Target, ribosomal large subunit pseudouridine synthase B from Bacillus subtilis: MERLQKVIAHAGVASRRKAEELIKEGKVKVNGKVVTELGVKVTGSDQIEVNGLKVEREEPVYFLLYKPRGVISAAQDDKGRKVVTDFFKNIPQRIYPIGRLDYDTSGLLLLTNDGEFANKLMHPKYEIDKTYVAKVKGIPPKELLRKLERGIRLEEGKTAPAKAKLLSLDKKKQTSIIQLTIHEGRNRQVRRMFEAIGHEVIKLKREEYAFLNLRGLHTGDARELTPHEVKRLRALADHGKNAF

Starting design, a 65-residue minibinder: EDIELIRRSERSFRIRLDEDREDLREAGYNSEEDREDIRESYRVMDRWMRFRFGRRWGRYRRRRR

Predicted starting complex, target first:
Amino acid sequence: MERLQKVIAHAGVASRRKAEELIKEGKVKVNGKVVTELGVKVTGSDQIEVNGLKVEREEPVYFLLYKPRGVISAAQDDKGRKVVTDFFKNIPQRIYPIGRLDYDTSGLLLLTNDGEFANKLMHPKYEIDKTYVAKVKGIPPKELLRKLERGIRLEEGKTAPAKAKLLSLDKKKQTSIIQLTIHEGRNRQVRRMFEAIGHEVIKLKREEYAFLNLRGLHTGDARELTPHEVKRLRALADHGKNAF
Amino acid sequence: EDIELIRRSERSFRIRLDEDREDLREAGYNSEEDREDIRESYRVMDRWMRFRFGRRWGRYRRRRR
């Protein structure tokens, strides 16, 4: 249950202070009854009216997108370029991506209208693991992969510990496929890490976000997270990798 | 082509539901709340399919039955 003035403010009807004034002035109804006390709490099923108009309350949604390359991780783009919310045109909620993937990076991206959920997952202190698969030029020796794992110096300083694994190589084309798991979100971090060891990234895909993966999905596919998955993500942010 | 997209989306959901059931079994959870979460997963899938496919989802469901 949440305080009535907070719900009104989150619905975009008024500021929290203005919502408090509207309540005191007798202009707010809950389930058809005028409410003038500021301590009133409401549930998601309660119907709220302000000045005789129903307050539209957004049901929380949690989506997973297999983002294609060439799509901007934003809710809107001033220049009409393709954005990740274009995959959700029939969704009444105002959703936005949790974090971002670069324009030419593909893979797992979460979207939601739940600001507290999004802020928790993006907060650095929770150290949510993100697993990438990179196709790179050349075949980095094990020594350089261990450098990625221990941390490598970028403009903002040394990267946090990571996990790196050579998945495959092609000696004829002189390319390799490397899995990298990081828990930071610096701008273009994976690409800059490989650049720092002398191996340009040709293609990059985020395959995992925490325990979530892309199994059963193709590029451009999306799905809603199950209630269990949402609970697991919340528990991870509350108790997870920061505890160990 | 829409039929294939719907089928693929439904399969993806079933994969996730199977994973959720496995997690619950491994944790030893079998409460009414856990069973409600599984039932709620079908409502979540139905909501997503309505968002994505609209009335085509309803027609597909009826024909499948």

Binder helix 1 made largely polar contacts along target residues N213 to R232. Helix 2 crossed target K231, P227, E224 and E59 to reach a hydrophobic patch formed by F63, F88, I91 and P92. All structures and binding effects described here were computed, not measured. Each candidate was made from, and compared with, the best design so far, called the parent.

## Candidate 1

D20E+D37F gave a predicted loss of binding. Binder D20 had hydrogen-bonded to target T226 and rested against H228, while binder D37 had formed a salt bridge with target K231. One edit lengthened an acid and the other removed a charge, but the candidate could not be placed reliably enough to read their effects.

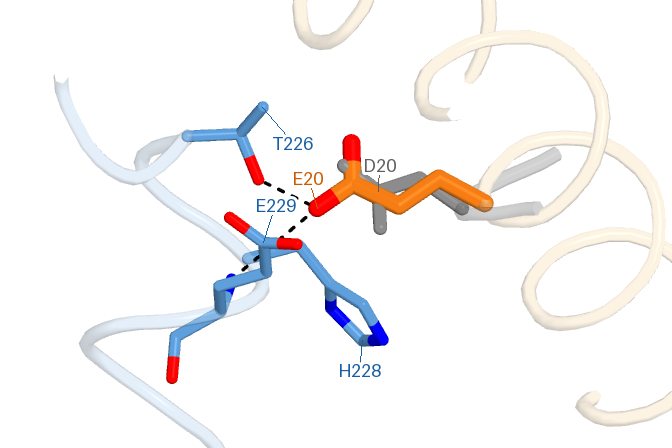
D20E near target T226, H228 and E229, with the old side chain gray, the new one orange and target residues blue. Here and below, any dashes link polar atoms that lie close in one sampled model; the text follows the consensus of the predictions, so the two can differ.

## Candidate 2

With D20S+E40L, the modelled interaction got weaker. Serine shortened the side chain that had reached target T226 and H228, and leucine replaced a glutamate lying against target P227. The new binding geometry was uncertain, and neither edit could be singled out.

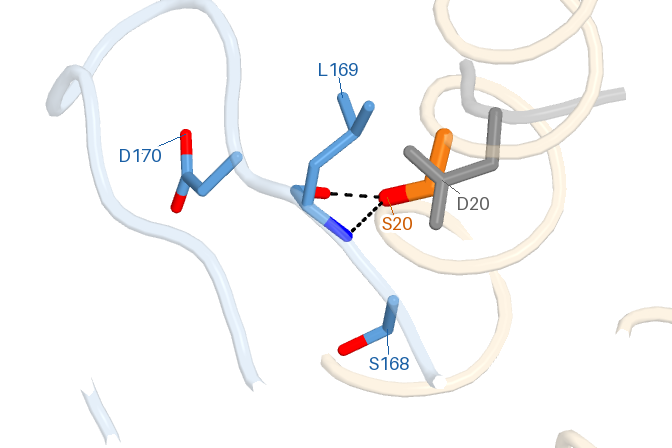
D20S near target S168, L169 and D170, with the parent overlaid on the new pose.

## Candidate 3

S41L+W48Y was predicted to diminish binding. Binder S41 had only grazed target T226 and P227, whereas binder W48 had nestled against target F63, F88, A222 and R223. Tyrosine's smaller ring may have covered that surface less well, although no dependable pose supported this inference.

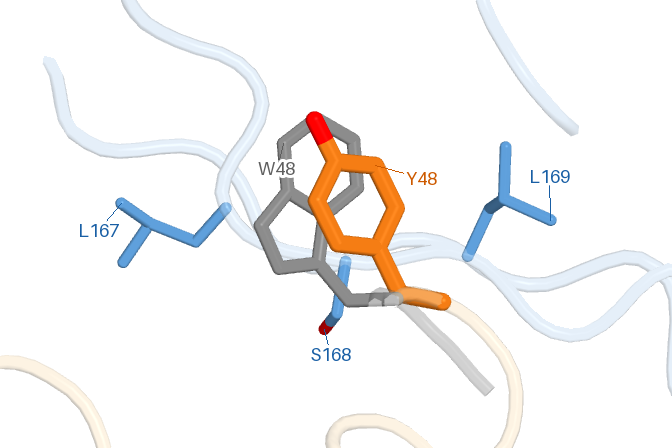
W48Y near target L167, S168 and L169, with the parent superimposed.

## Candidate 4

A predicted loss followed I15L+R16N. Binder I15 had lain at the fringe of the interface. Binder R16 had hydrogen-bonded to target N213 and the R215 backbone and leaned on R223, despite their like charges. Asparagine offered less reach, but its contacts remained unresolved.

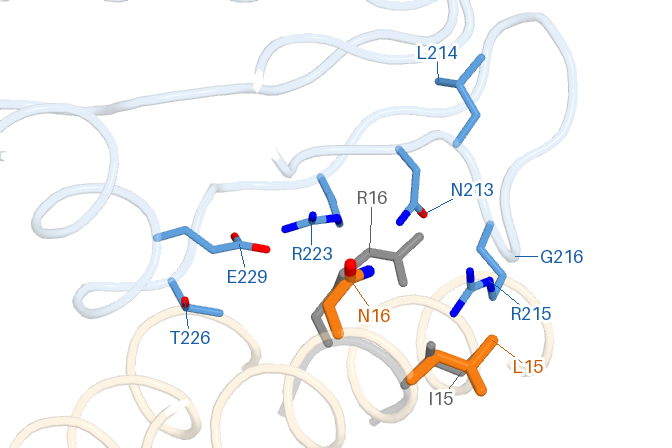
I15L+R16N with target N213, R215, G216 and R223.

## Candidate 5

A27L+D37F+V44I weakened the modelled interaction. Binder A27 had made no persistent contact, D37 had paired with target K231, and V44 had sat against target E224 and P227. All three edits added hydrophobic bulk, but the resulting arrangement was too uncertain to explain the outcome.

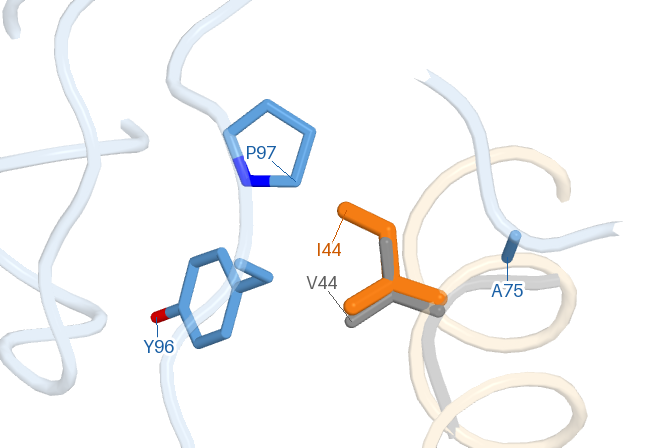
V44I near target A75, Y96 and P97, with the parent overlaid.

## Candidate 6

R16E+D23Y+L24Y produced a predicted loss. Glutamate might have been expected to suit target R215 and R223, but it lacked the hydrogen-bond donors of binder R16. The tyrosines replaced residues lying against target H228, including binder D23, which had also paired with target R232. No trustworthy pose emerged to separate these effects.

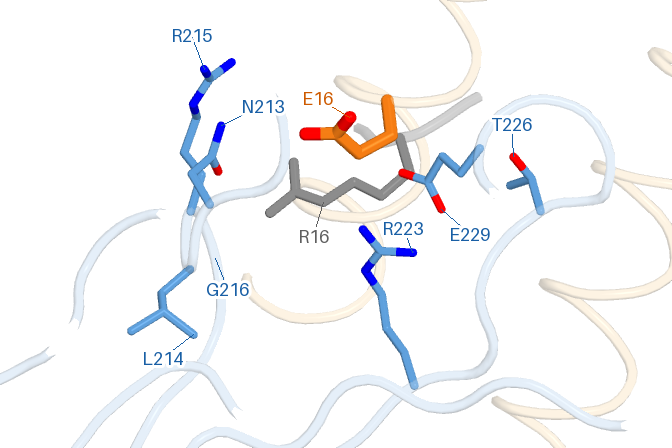
R16E with target N213, R215 and R223.

## Candidate 7

R8T+R16Q was predicted to reduce binding. Binder R8 had hydrogen-bonded to target H218 and formed a salt bridge with D221, while binder R16 had engaged target N213, R215 and R223. Shorter, neutral side chains may have loosened the hold of helix 1, though their placement was unreliable.

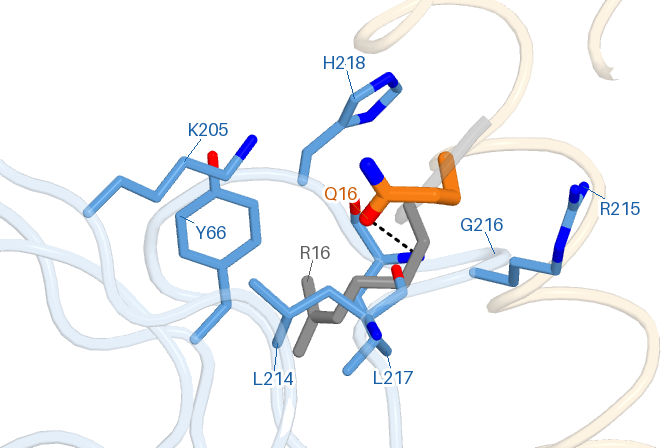
R16Q near target L214, R215, G216 and H218, with the parent superimposed.

## Candidate 8

The modelled interaction got weaker with S12L+E19M. Binder S12 had skimmed the target loop around G216, and binder E19 had formed a salt bridge with target R215. Nonpolar replacements plausibly suited this polar stretch poorly, but the new contacts could not be assigned.

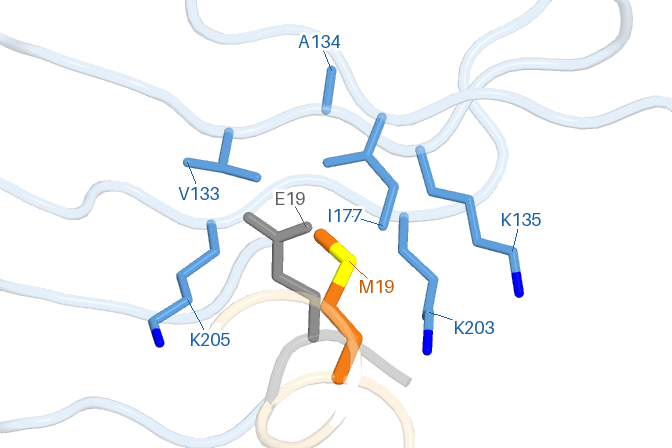
E19M near target V133, K135, K203 and K205, with the parent overlaid.

## Candidate 9

S12N+M45F+F51W gave a large predicted gain and became the parent. Binder F51 had contacted target I91 and P92. Tryptophan kept these partners, extended to target V61, F63 and Q93, and hydrogen-bonded to the N90 backbone. Binder N12 settled against target G216 and hydrogen-bonded to its backbone, whereas position 45 stayed out of stable contact. Binder W48 lost a hydrogen bond to the target A222 backbone.

Fuller coverage of the hydrophobic patch by the larger ring and an amide long enough to reach the loop were both plausible causes, but neither was isolated.

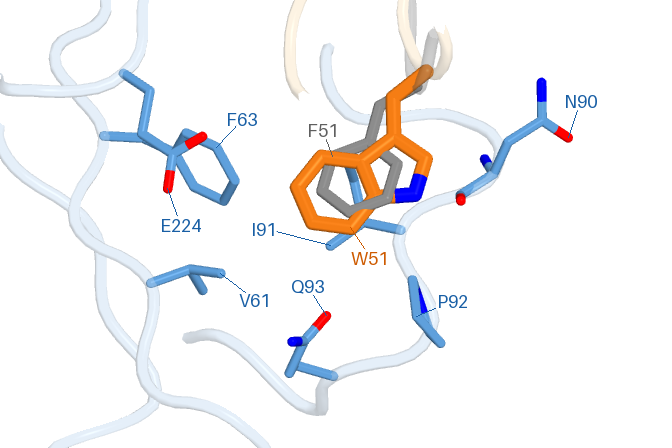
F51W with target V61, F63, N90, I91, P92 and Q93.

## Candidate 10

D37F+R56A was predicted to boost binding, and both edits were carried forward. Binder position 37 gave up its salt bridge to target K231 but still lay against P227 and K231, now adding H228. Binder Y29 gained a hydrogen bond to target K231, while binder R16 lost one to the target R215 backbone. Position 56 had no lasting contact before or after.

An aromatic ring may have suited the proline and histidine surface. However, D37F had also appeared in candidates 1 and 5, so any benefit apparently depended on the parent or the accompanying edits.

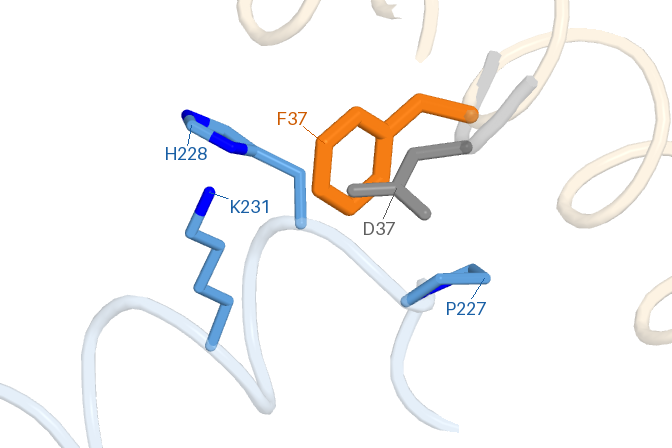
D37F with target P227, H228 and K231.

## Candidate 11

D34I+S41A made the modelled interaction much weaker. Binder D34 had lacked a regular partner, and S41 had merely brushed target T226 and P227. These sparse contacts did not explain the result, and the candidate had no reliable pose.

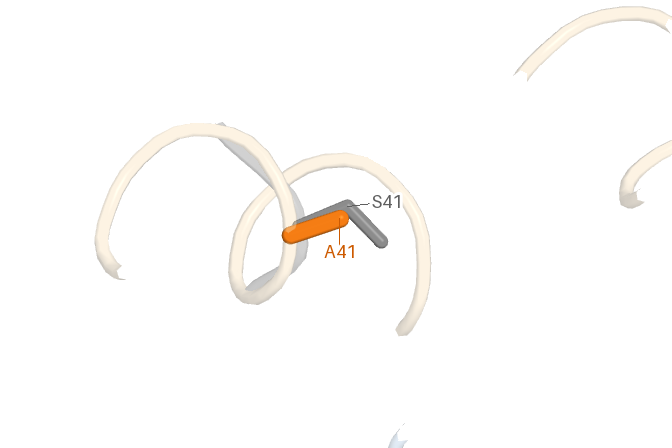
S41A with the parent overlaid and no target residue close enough to draw.

## Candidate 12

S41A+V44I left predicted binding essentially unchanged, and the parent was retained. Binder A41 still grazed target P227, while I44 met target E224 and P227 just as valine had. The tolerance of S41A here pointed toward D34I as the liability in candidate 11, although compensation by V44I remained possible.

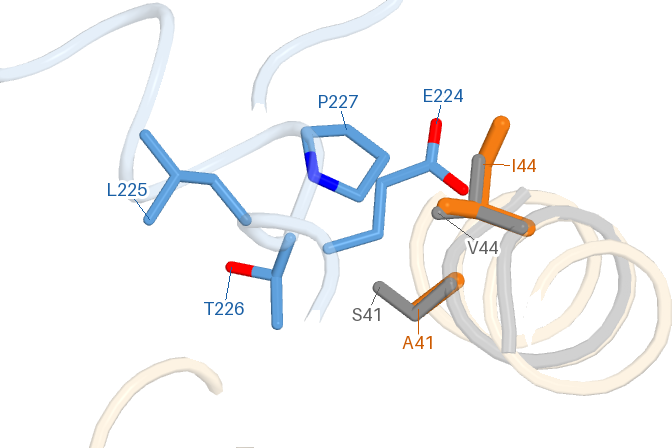
S41A+V44I with target E224, L225, T226 and P227.

## Candidate 13

R8H+V44R brought a large predicted loss. Binder H8 stayed against target H218 and hydrogen-bonded to the G216 backbone, but the salt bridge to D221 was gone. Binder R44 lay against target E224 and P227 without forming a salt bridge. Nearby, binder F37 lost contact with target H228, as did binder W48 with target E224.

The missing charge pair, or a long charged side chain unsettling helix 2, may have outweighed the backbone hydrogen bonds that binder R16 and W48 regained.

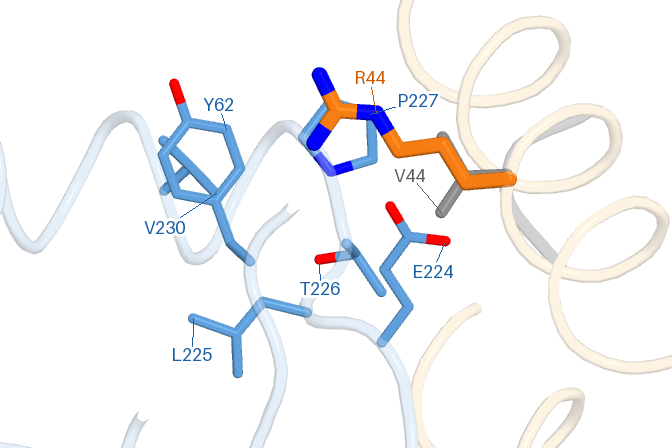
V44R with target Y62, E224, P227 and V230.

## Candidate 14

R8L+N12T+S41I was predicted to diminish binding sharply. Leucine could not reproduce the salt bridge to target D221, threonine may have been too short to reach the target G216 backbone, and isoleucine added bulk beside target T226 and P227. With the pose in doubt, these explanations stayed tentative.

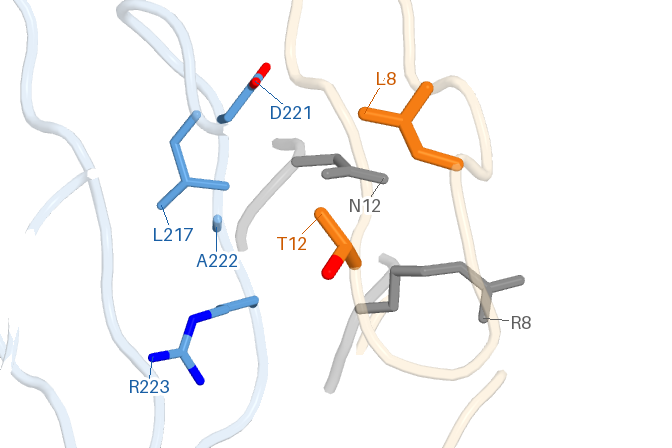
R8L+N12T near target L217, D221, A222 and R223, with the parent superimposed.

## Candidate 15

With S9D+V44I, the modelled interaction got slightly stronger, and this candidate became the parent. Binder position 9 had no stable contact in either form, and I44 kept valine's partners, target E224 and P227. Binder R8, N12 and E40 lost packing against target H218, G216 and P227, respectively. The contacts did not account for the small gain, and V44I had brought no improvement alongside S41A.

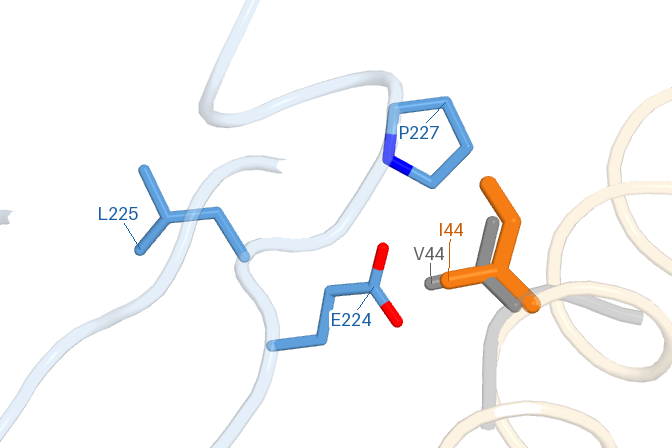
V44I with target E224, L225 and P227.

## Candidate 16

E1D+G58E made no appreciable difference to predicted binding and was not kept. Neither the binder's N-terminal residue nor position 58 in helix 3 engaged the target consistently, before or after. Binder E40 came near the like-charged target E59 without evident cost.

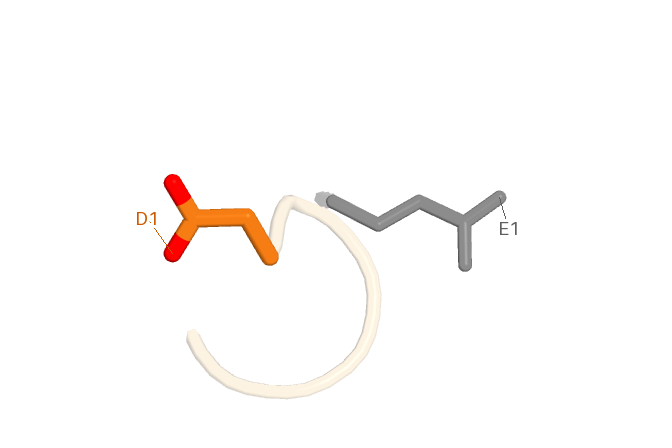
E1D, with no target residue near enough to be shown.

## Candidate 17

A large predicted loss accompanied F37N+W51H. Binder N37 retained target P227 but lost H228. Binder H51 touched target I91 and hydrogen-bonded to the N90 backbone, yet no longer covered V61, F63 or P92. Binder D23 also lost a hydrogen bond to target H228, and W48 its contact with target E224. Smaller, more polar side chains probably sacrificed useful packing, though the share of each edit was unknown.

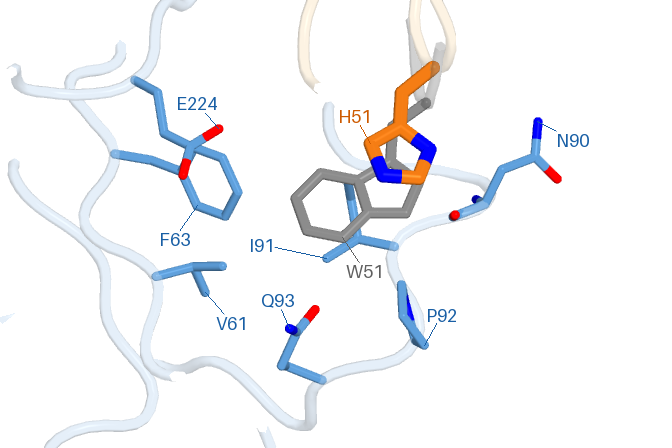
W51H with target V61, F63, N90, I91 and P92.

## Final design and target preferences

Candidate 15 was the best design overall: EDIELIRRDERNFRIRLDEDREDLREAGYNSEEDREFIRESYRIFDRWMRWRFGRAWGRYRRRRR

It carried S9D+S12N+D37F+V44I+M45F+F51W+R56A and showed a large predicted gain over the starting design, with a confidently modelled interface.

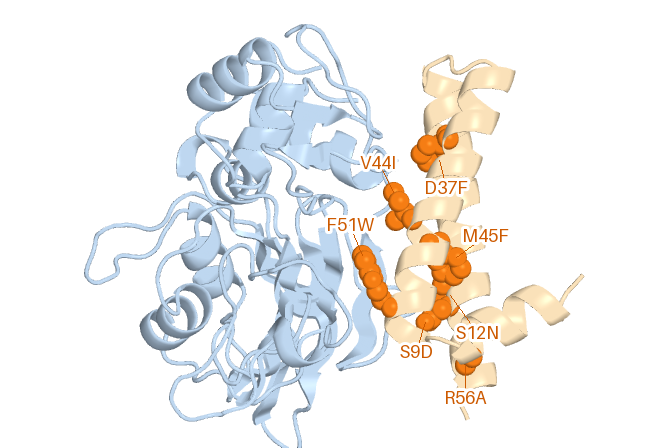
The final complex, with the target pale blue, the binder pale orange and side chains that differ from the start as orange spheres.

On binder helix 2, the predictions favored large aromatics: W51 over target V61, F63, I91 and P92; W48 against target F63, F88 and A222 to E224; and F37 on target P227 and H228. Between them, binder position 44 suited isoleucine or valine. Binder R43 and R47, never edited, paired with target E59, and R47 also with target E224.

On helix 1, the favored side chains were mostly polar. Binder R8 and E19 formed salt bridges with target D221 and R215, respectively, while binder N12 and D20 hydrogen-bonded to target G216 and T226. Binder R16 lay against target R223, and binder D23 and L24 against target H228.

Because edits always came in combination, the liabilities were inferred rather than isolated. The predictions disfavored designs that shrank the binder's aromatics at 37, 48 or 51, put arginine at 44, placed bulky aliphatic residues at 41, or replaced R8, R16, E19 or D20. They also suggested caution over making binder D34 hydrophobic, despite its lack of a steady target contact.